Q: The target is Cyclin Q, with this sequence: MEAIGHDSCGRGDAARGSVGRPAPEARVHFRVTRFIMEAGVKLGMHSIPIATACTIYHKFFCEINVDAYDPYLVAMSSLYLAGKVEEQHLRTRDIINVSNRYFHPGSEPLELDAHFWALRDSIVQCELLVLRVLRFQVSFQHPHKIYTMDTEIP

The starting minibinder is: PDEDEREEYVEFFRRNPDLAEAFFEAFIDLFPSDKDLDDYSPEQRAVYEMYASAFEALGMWPPN

This is the structural model for those sequences.
Amino acid sequence: MEAIGHDSCGRGDAARGSVGRPAPEARVHFRVTRFIMEAGVKLGMHSIPIATACTIYHKFFCEINVDAYDPYLVAMSSLYLAGKVEEQHLRTRDIINVSNRYFHPGSEPLELDAHFWALRDSIVQCELLVLRVLRFQVSFQHPHKIYTMDTEIP
Amino acid sequence: PDEDEREEYVEFFRRNPDLAEAFFEAFIDLFPSDKDLDDYSPEQRAVYEMYASAFEALGMWPPN
Repeated sequence: MEAIGHDSCGRGDAARGSVGRPAPEARVHFRVTRFIMEAGVKLGMHSIPIATACTIYHKFFCEINVDAYDPYLVAMSSLYLAGKVEEQHLRTRDIINVSNRYFHPGSEPLELDAHFWALRDSIVQCELLVLRVLRFQVSFQHPHKIYTMDTEIP
Repeated sequence: PDEDEREEYVEFFRRNPDLAEAFFEAFIDLFPSDKDLDDYSPEQRAVYEMYASAFEALGMWPPN
């Protein structure tokens, strides 16, 4: 999922006025969370797991500069991890195919070749990085509400 | 521009109201009201403002 190249940041739009506009990094996060939510819906995820993926994504980038890792790779790993946390397990193949269709509407389905498997491996490795950065604190208020309801079922 | 992106985001939430509510709860968790906004980086403040603007358009902000 190679779509990111910040060498194409469009430096030619160097601003007209150095007013306090939102940093370009903030716009990236706004766009990437839109991607997380659209992909999650297409993956058939319920709303709470999708919200968990967005929380994971934002908490990761509270600790890590956006330039350090591809935010769309982090997003795909956040979906993968959120599915595990919320007991709606996803296949990395499905995440990759939905993501490819998001960036390349109408394209042919991806072949299971070396590039595909490298991307799958990257998602899995990035998931481990996300877990480490969050210090394994992936049970958020939404999961707690769910567990409380299950535990306190009358 | 920013307005178009915000409108697309808002329209997405209108089509997915359960998700809008779940994400709103996540937003409250990410940006607790008892924490000073000056404690956030400029980037985090910008993210906060973009989400708050979208929720305002949905009639969900400020929460009462």

A: Every structure and binding outcome here is a prediction, and none comes from measurement.

Q: What do A26→S and M50→A do to the binder?

A: The mutant is predicted to bind worse. Binder S26, in helix 2, gains a hydrogen bond to target T55. In helix 3, M50 lies against target A26, R27 and F30, whereas alanine reaches only F30. Lost packing may outweigh the new bond, though neither substitution is isolated.

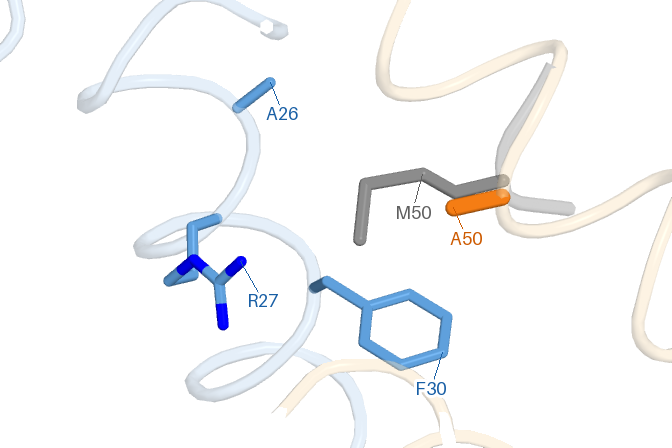
M50→A beside target A26, R27 and F30, with the old side chain gray, the new one orange and target residues blue. In every panel, a dashed line is a polar contact in that particular model; the text follows the consensus of the predictions, so the two can differ.

Q: And A22→G with A26→R?

A: That pair is far inferior by the score. Binder R26 forms a salt bridge with target E86 and a hydrogen bond to T52, but glycine gives up A22's packing on target S47 and may loosen helix 2. Binder L19 also loses its backbone hydrogen bond to S47.

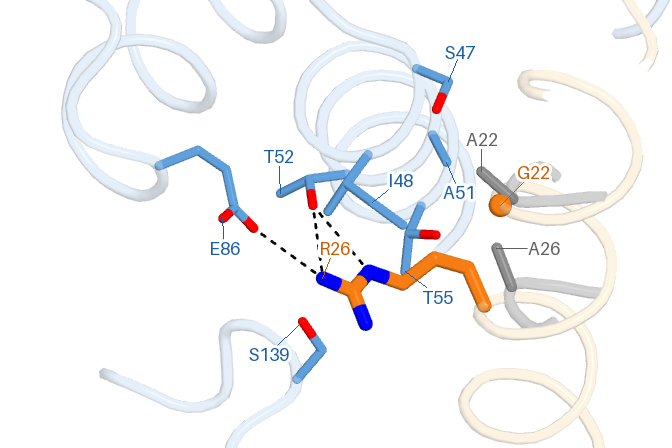
A22→G and A26→R near target S47, A51, T55 and E86.

Q: How does A22→F with M50→W fare?

A: It is predicted to bind much worse. No reliable pose emerges, so the new contacts are unknown. Both original residues already touch the target, and bulky rings may not fit.

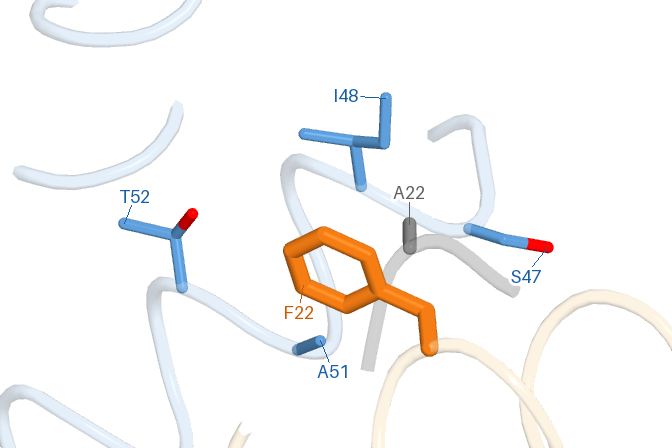
A22→F near target S47, I48, A51 and T52.

Q: What about A22→N alone?

A: It is predicted to be very harmful. Asparagine hydrogen-bonds to target S47 and touches I48, while binder L19 loses its backbone bond to S47. That exchange hardly explains so large a drop.

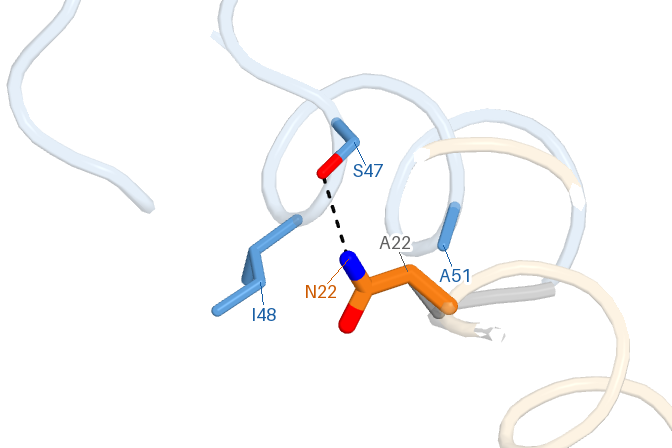
A22→N beside target S47, I48 and A51.

Q: What does P42→D do?

A: Predicted binding is about the same. Neither residue keeps a lasting target contact from this spot in helix 3, so the starting design remains the incumbent.

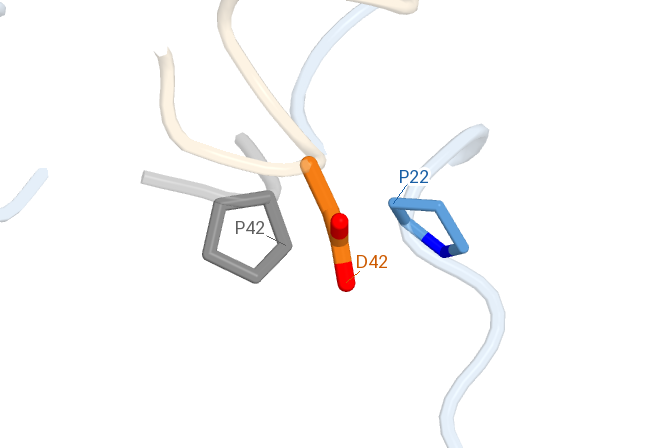
P42→D with target P22.

Q: And A22→L with Y51→H?

A: The mutant is far inferior by the score, and its placement is uncertain. Binder Y51, in helix 3, normally rests on target F30 and H58 and hydrogen-bonds to T33 and H58. Smaller, more polar histidine may fill that site poorly, or leucine may crowd target S47.

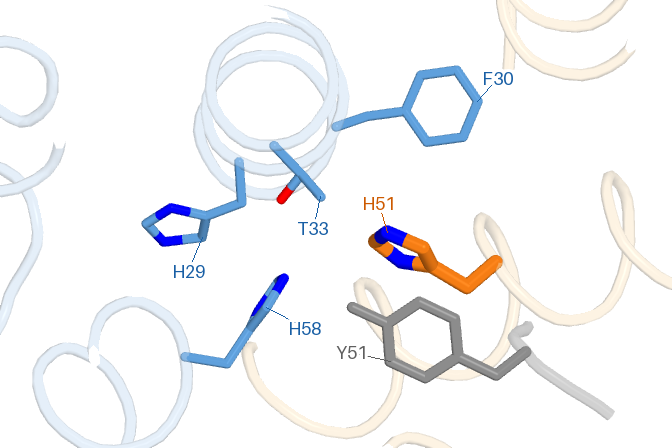
Y51→H among target H29, F30, T33 and H58.

Q: What happens with F12→L?

A: It is predicted to bind better and becomes the incumbent. From helix 1, leucine touches target M37 and E38 just as phenylalanine does. The contacts don't explain the gain, though a smaller hydrophobic side chain may fit more easily.

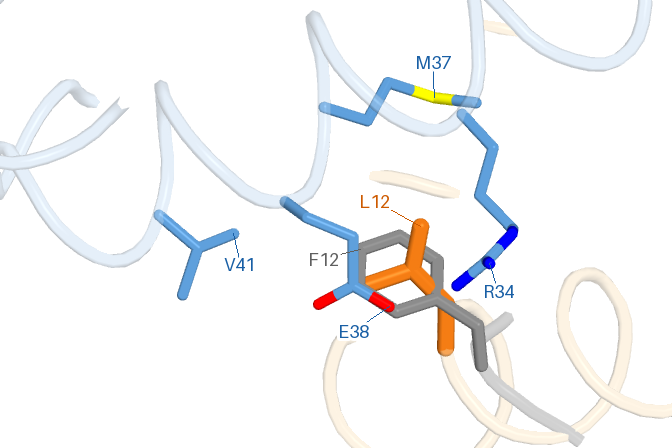
F12→L beside target R34, M37, E38 and V41.

Q: How about E5→L with L30→Y?

A: Together they are predicted to be very harmful. Leucine cannot keep the salt bridges that binder E5, in helix 1, makes with target R27 and R31. In helix 2, tyrosine trades L30's contact with target T55 for K59, and binder M50 slips off target A26 and R27. Lost charge pairing is a plausible cause, but either substitution could be responsible.

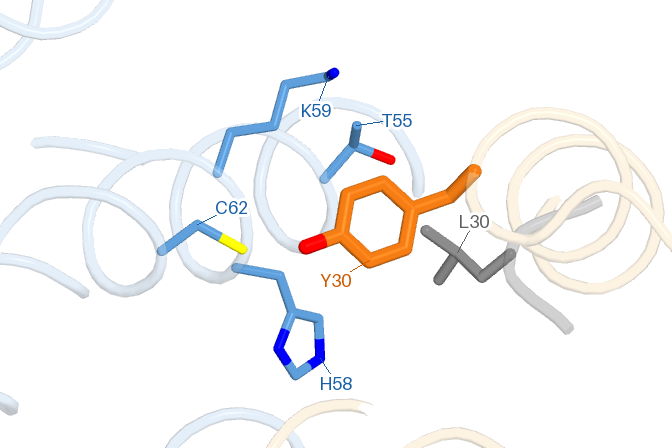
L30→Y near target T55, H58, K59 and C62.

Q: And L12→F with V47→L?

A: The score hardly moves, so the incumbent stays. Phenylalanine adds target V41, and L47, in helix 3, adds target H29 and F30 to valine's A26 and H58. Meanwhile binder E5 loses its bridge to target R27, and binder Y9 its bond to T33. Gains and losses may cancel.

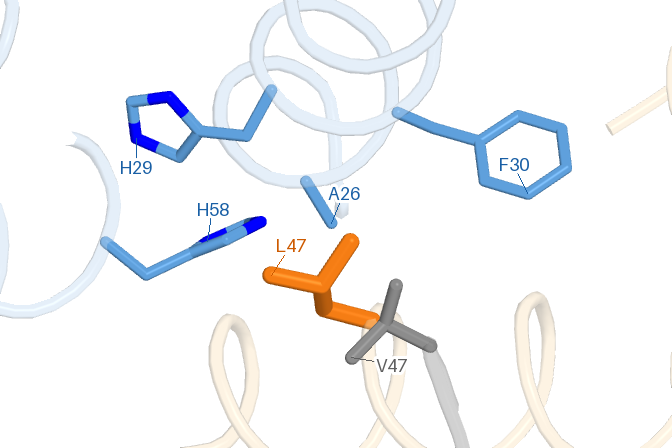
V47→L among target A26, H29, F30 and H58.

Q: What comes of Y48→R with A54→V?

A: This mutant is superior by the score and takes over as incumbent, retaining L12. Both substitutions are in helix 3. Position 48 has no stable target contact before or after, while valine reaches target F30, which alanine does not. Covering more of that ring could explain the gain, but arginine may contribute too.

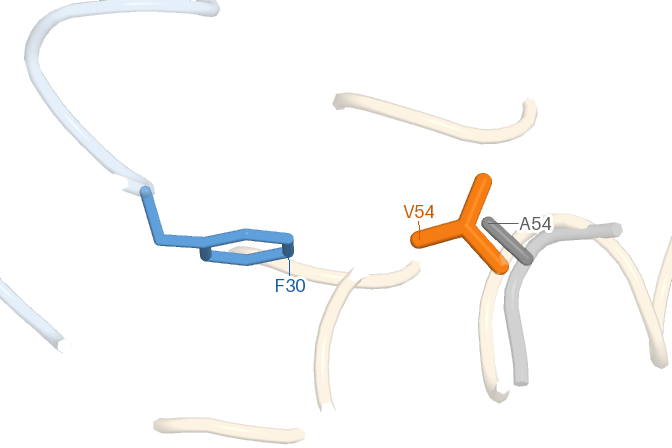
A54→V beside target F30.

Q: What about A22→D with M50→R?

A: Predicted binding is far worse, and the binder shifts position. D22 leaves target S47 and only grazes R132, while R50 abandons target A26, R27 and F30 for K84. Binder F23 also comes off target M37. A positive charge may be unwelcome beside target F30 and R27, though this pair cannot separate the effects.

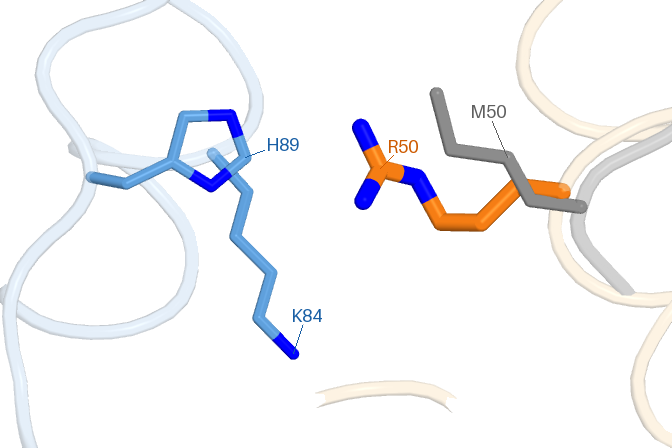
M50→R near target K84 and H89, with the old binder laid onto the new pose.

Q: And E25→R on the binder?

A: It is predicted to be harmless. Neither side chain engages the target consistently from this helix 2 position, which probably explains why reversing the charge matters little.

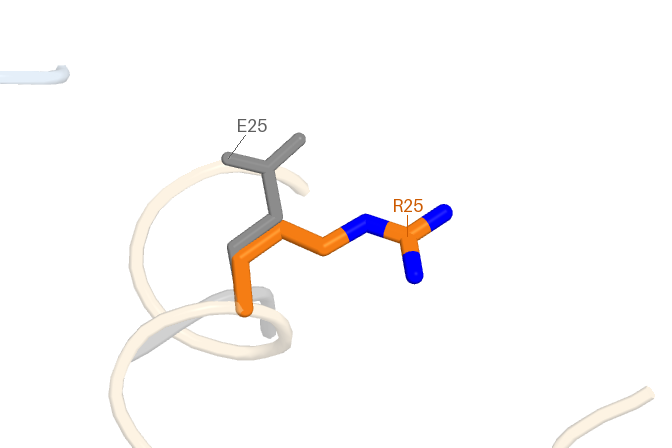
E25→R, with no target residue close enough to draw.

Q: How does R6→K do?

A: It is level with the incumbent by the score. Both residues are positively charged and only brush target F30 from helix 1.

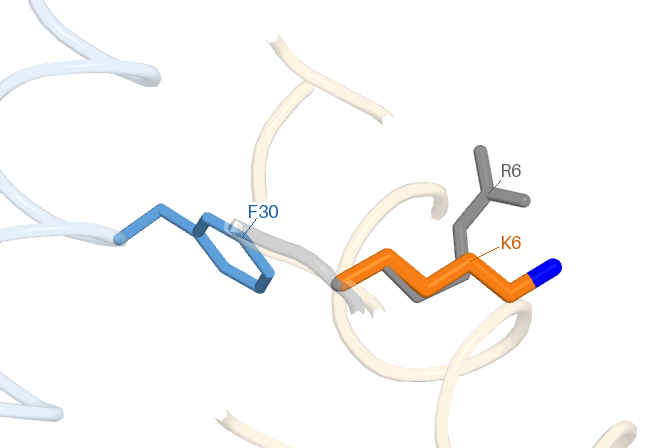
R6→K near target F30.

Q: What about E8→D?

A: No real change in binding is predicted. In helix 1, the shorter acid still lies against target R34 and forms a salt bridge with it, while binder Y9 loses its hydrogen bond to target T33. Either acid seems to suit this arginine.

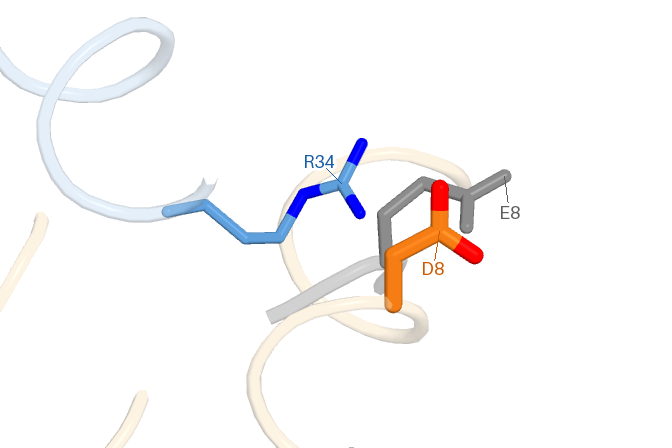
E8→D beside target R34.

Q: And R6→K together with A22→D?

A: The pair is predicted to be harmless. K6 again skims target F30. Aspartate hydrogen-bonds to target S47 and touches I48, while binder L19's backbone bond to S47 disappears. Asparagine makes the same exchange in the starting design yet fares far worse, a difference these contacts don't explain.

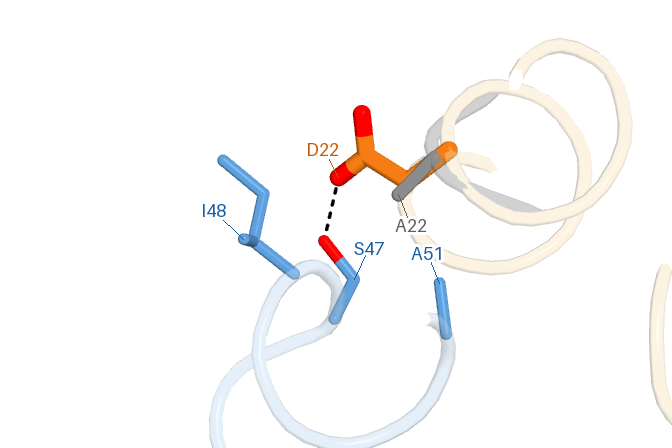
A22→D beside target S47, I48 and A51.

Q: What if A22→D comes with N64→I?

A: The mutant is predicted to bind about as well as the incumbent. D22 repeats that exchange at target S47, and the binder's terminal residue has no persistent contact either way. This tolerance of aspartate points toward M50→R as the likelier problem in their joint mutant.

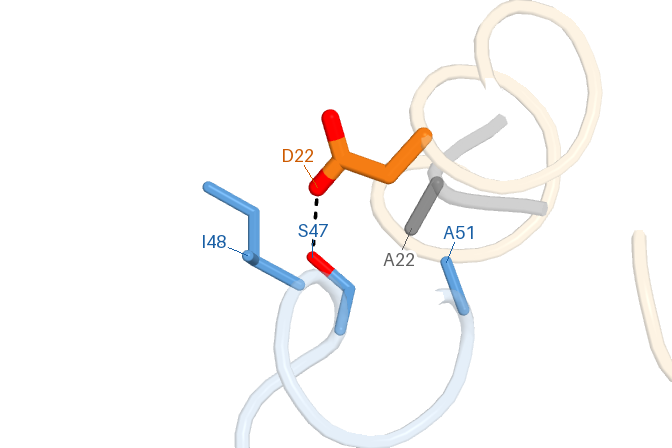
A22→D near target S47, I48 and A51.

Q: How about F13→L with D29→T?

A: The score is essentially unchanged. Leucine preserves helix 1's contact with target M37, suggesting that an aromatic ring is unnecessary at position 13. Position 29, in helix 2, has no regular target partner with either residue.

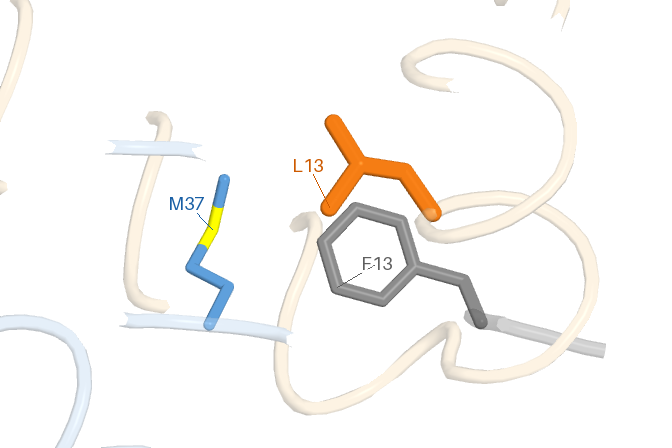
F13→L beside target M37.

Q: What does Y51→F do?

A: It is predicted to be harmless. Removing the hydroxyl ends the hydrogen bonds to target T33 and H58, but the ring stays on F30 and now rests against T33. Hydrophobic packing may matter more here than those bonds.

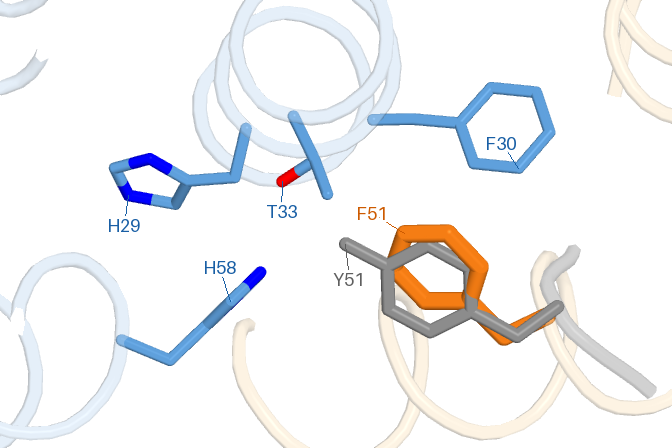
Y51→F among target H29, F30, T33 and H58.

Q: And A22→D with E25→R?

A: Predicted binding stays about level. D22 again bonds to target S47 as binder L19's backbone bond is lost, and binder R25 finds no lasting partner. Neither substitution is kept.

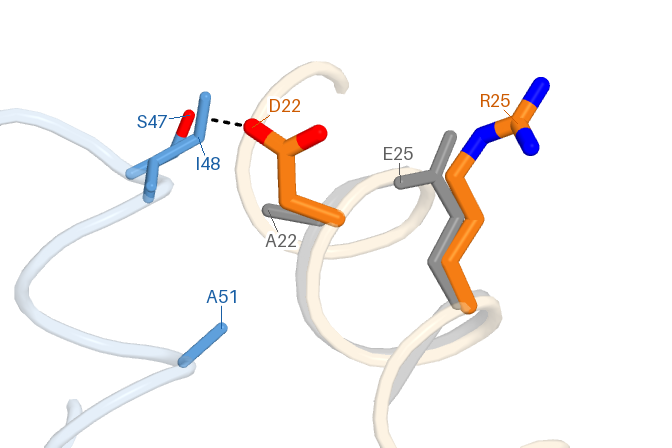
A22→D and E25→R, with target S47, I48 and A51.

Q: Which design is best overall?

A: The incumbent carrying F12→L, Y48→R and A54→V is predicted to bind far better than the start, with a confidently modelled interface. Its sequence is: PDEDEREEYVELFRRNPDLAEAFFEAFIDLFPSDKDLDDYSPEQRAVREMYASVFEALGMWPPN

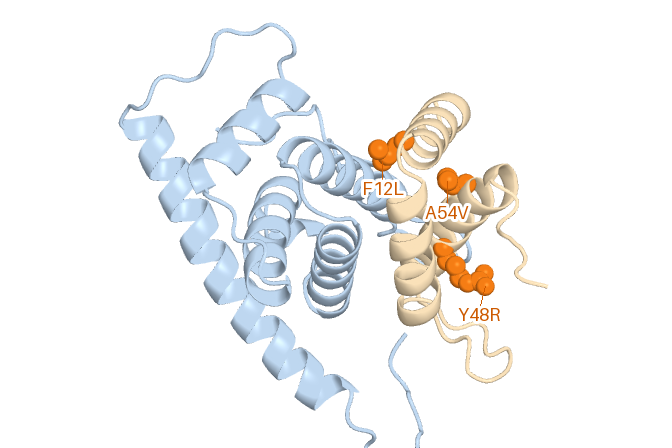
The final complex, with the target pale blue, the binder pale orange and side chains that differ from the start as orange spheres.

Q: What does this target want from a binder?

A: The predictions favor hydrophobic cover over target F30 and M37. Binder Y9, V47, M50, Y51 and V54 surround F30, while Y9, L12, F13, L19 and F23 cover M37. Leucine is preferred to phenylalanine at 12, either appears to serve at 13, and tyrosine or phenylalanine suits 51. Valine at 54 looks useful, although its gain is shared with R48. Binder L30 extends the packing to target T55 and H58.

Around these patches, the modelled interface pairs opposite charges: binder D2 and E5 with target R27, E5 also with R31, and binder R15 with target E38. Either acid fits position 8, beside target R34.

At binder position 22, the predictions favor alanine and tolerate aspartate, while mutants carrying glycine, asparagine, leucine or phenylalanine fare far worse. They also argue against replacing M50, introducing H51 or R26, or combining E5→L with L30→Y, though all that evidence comes from paired substitutions. Extra hydrogen bonds or salt bridges are no guarantee of better predicted binding.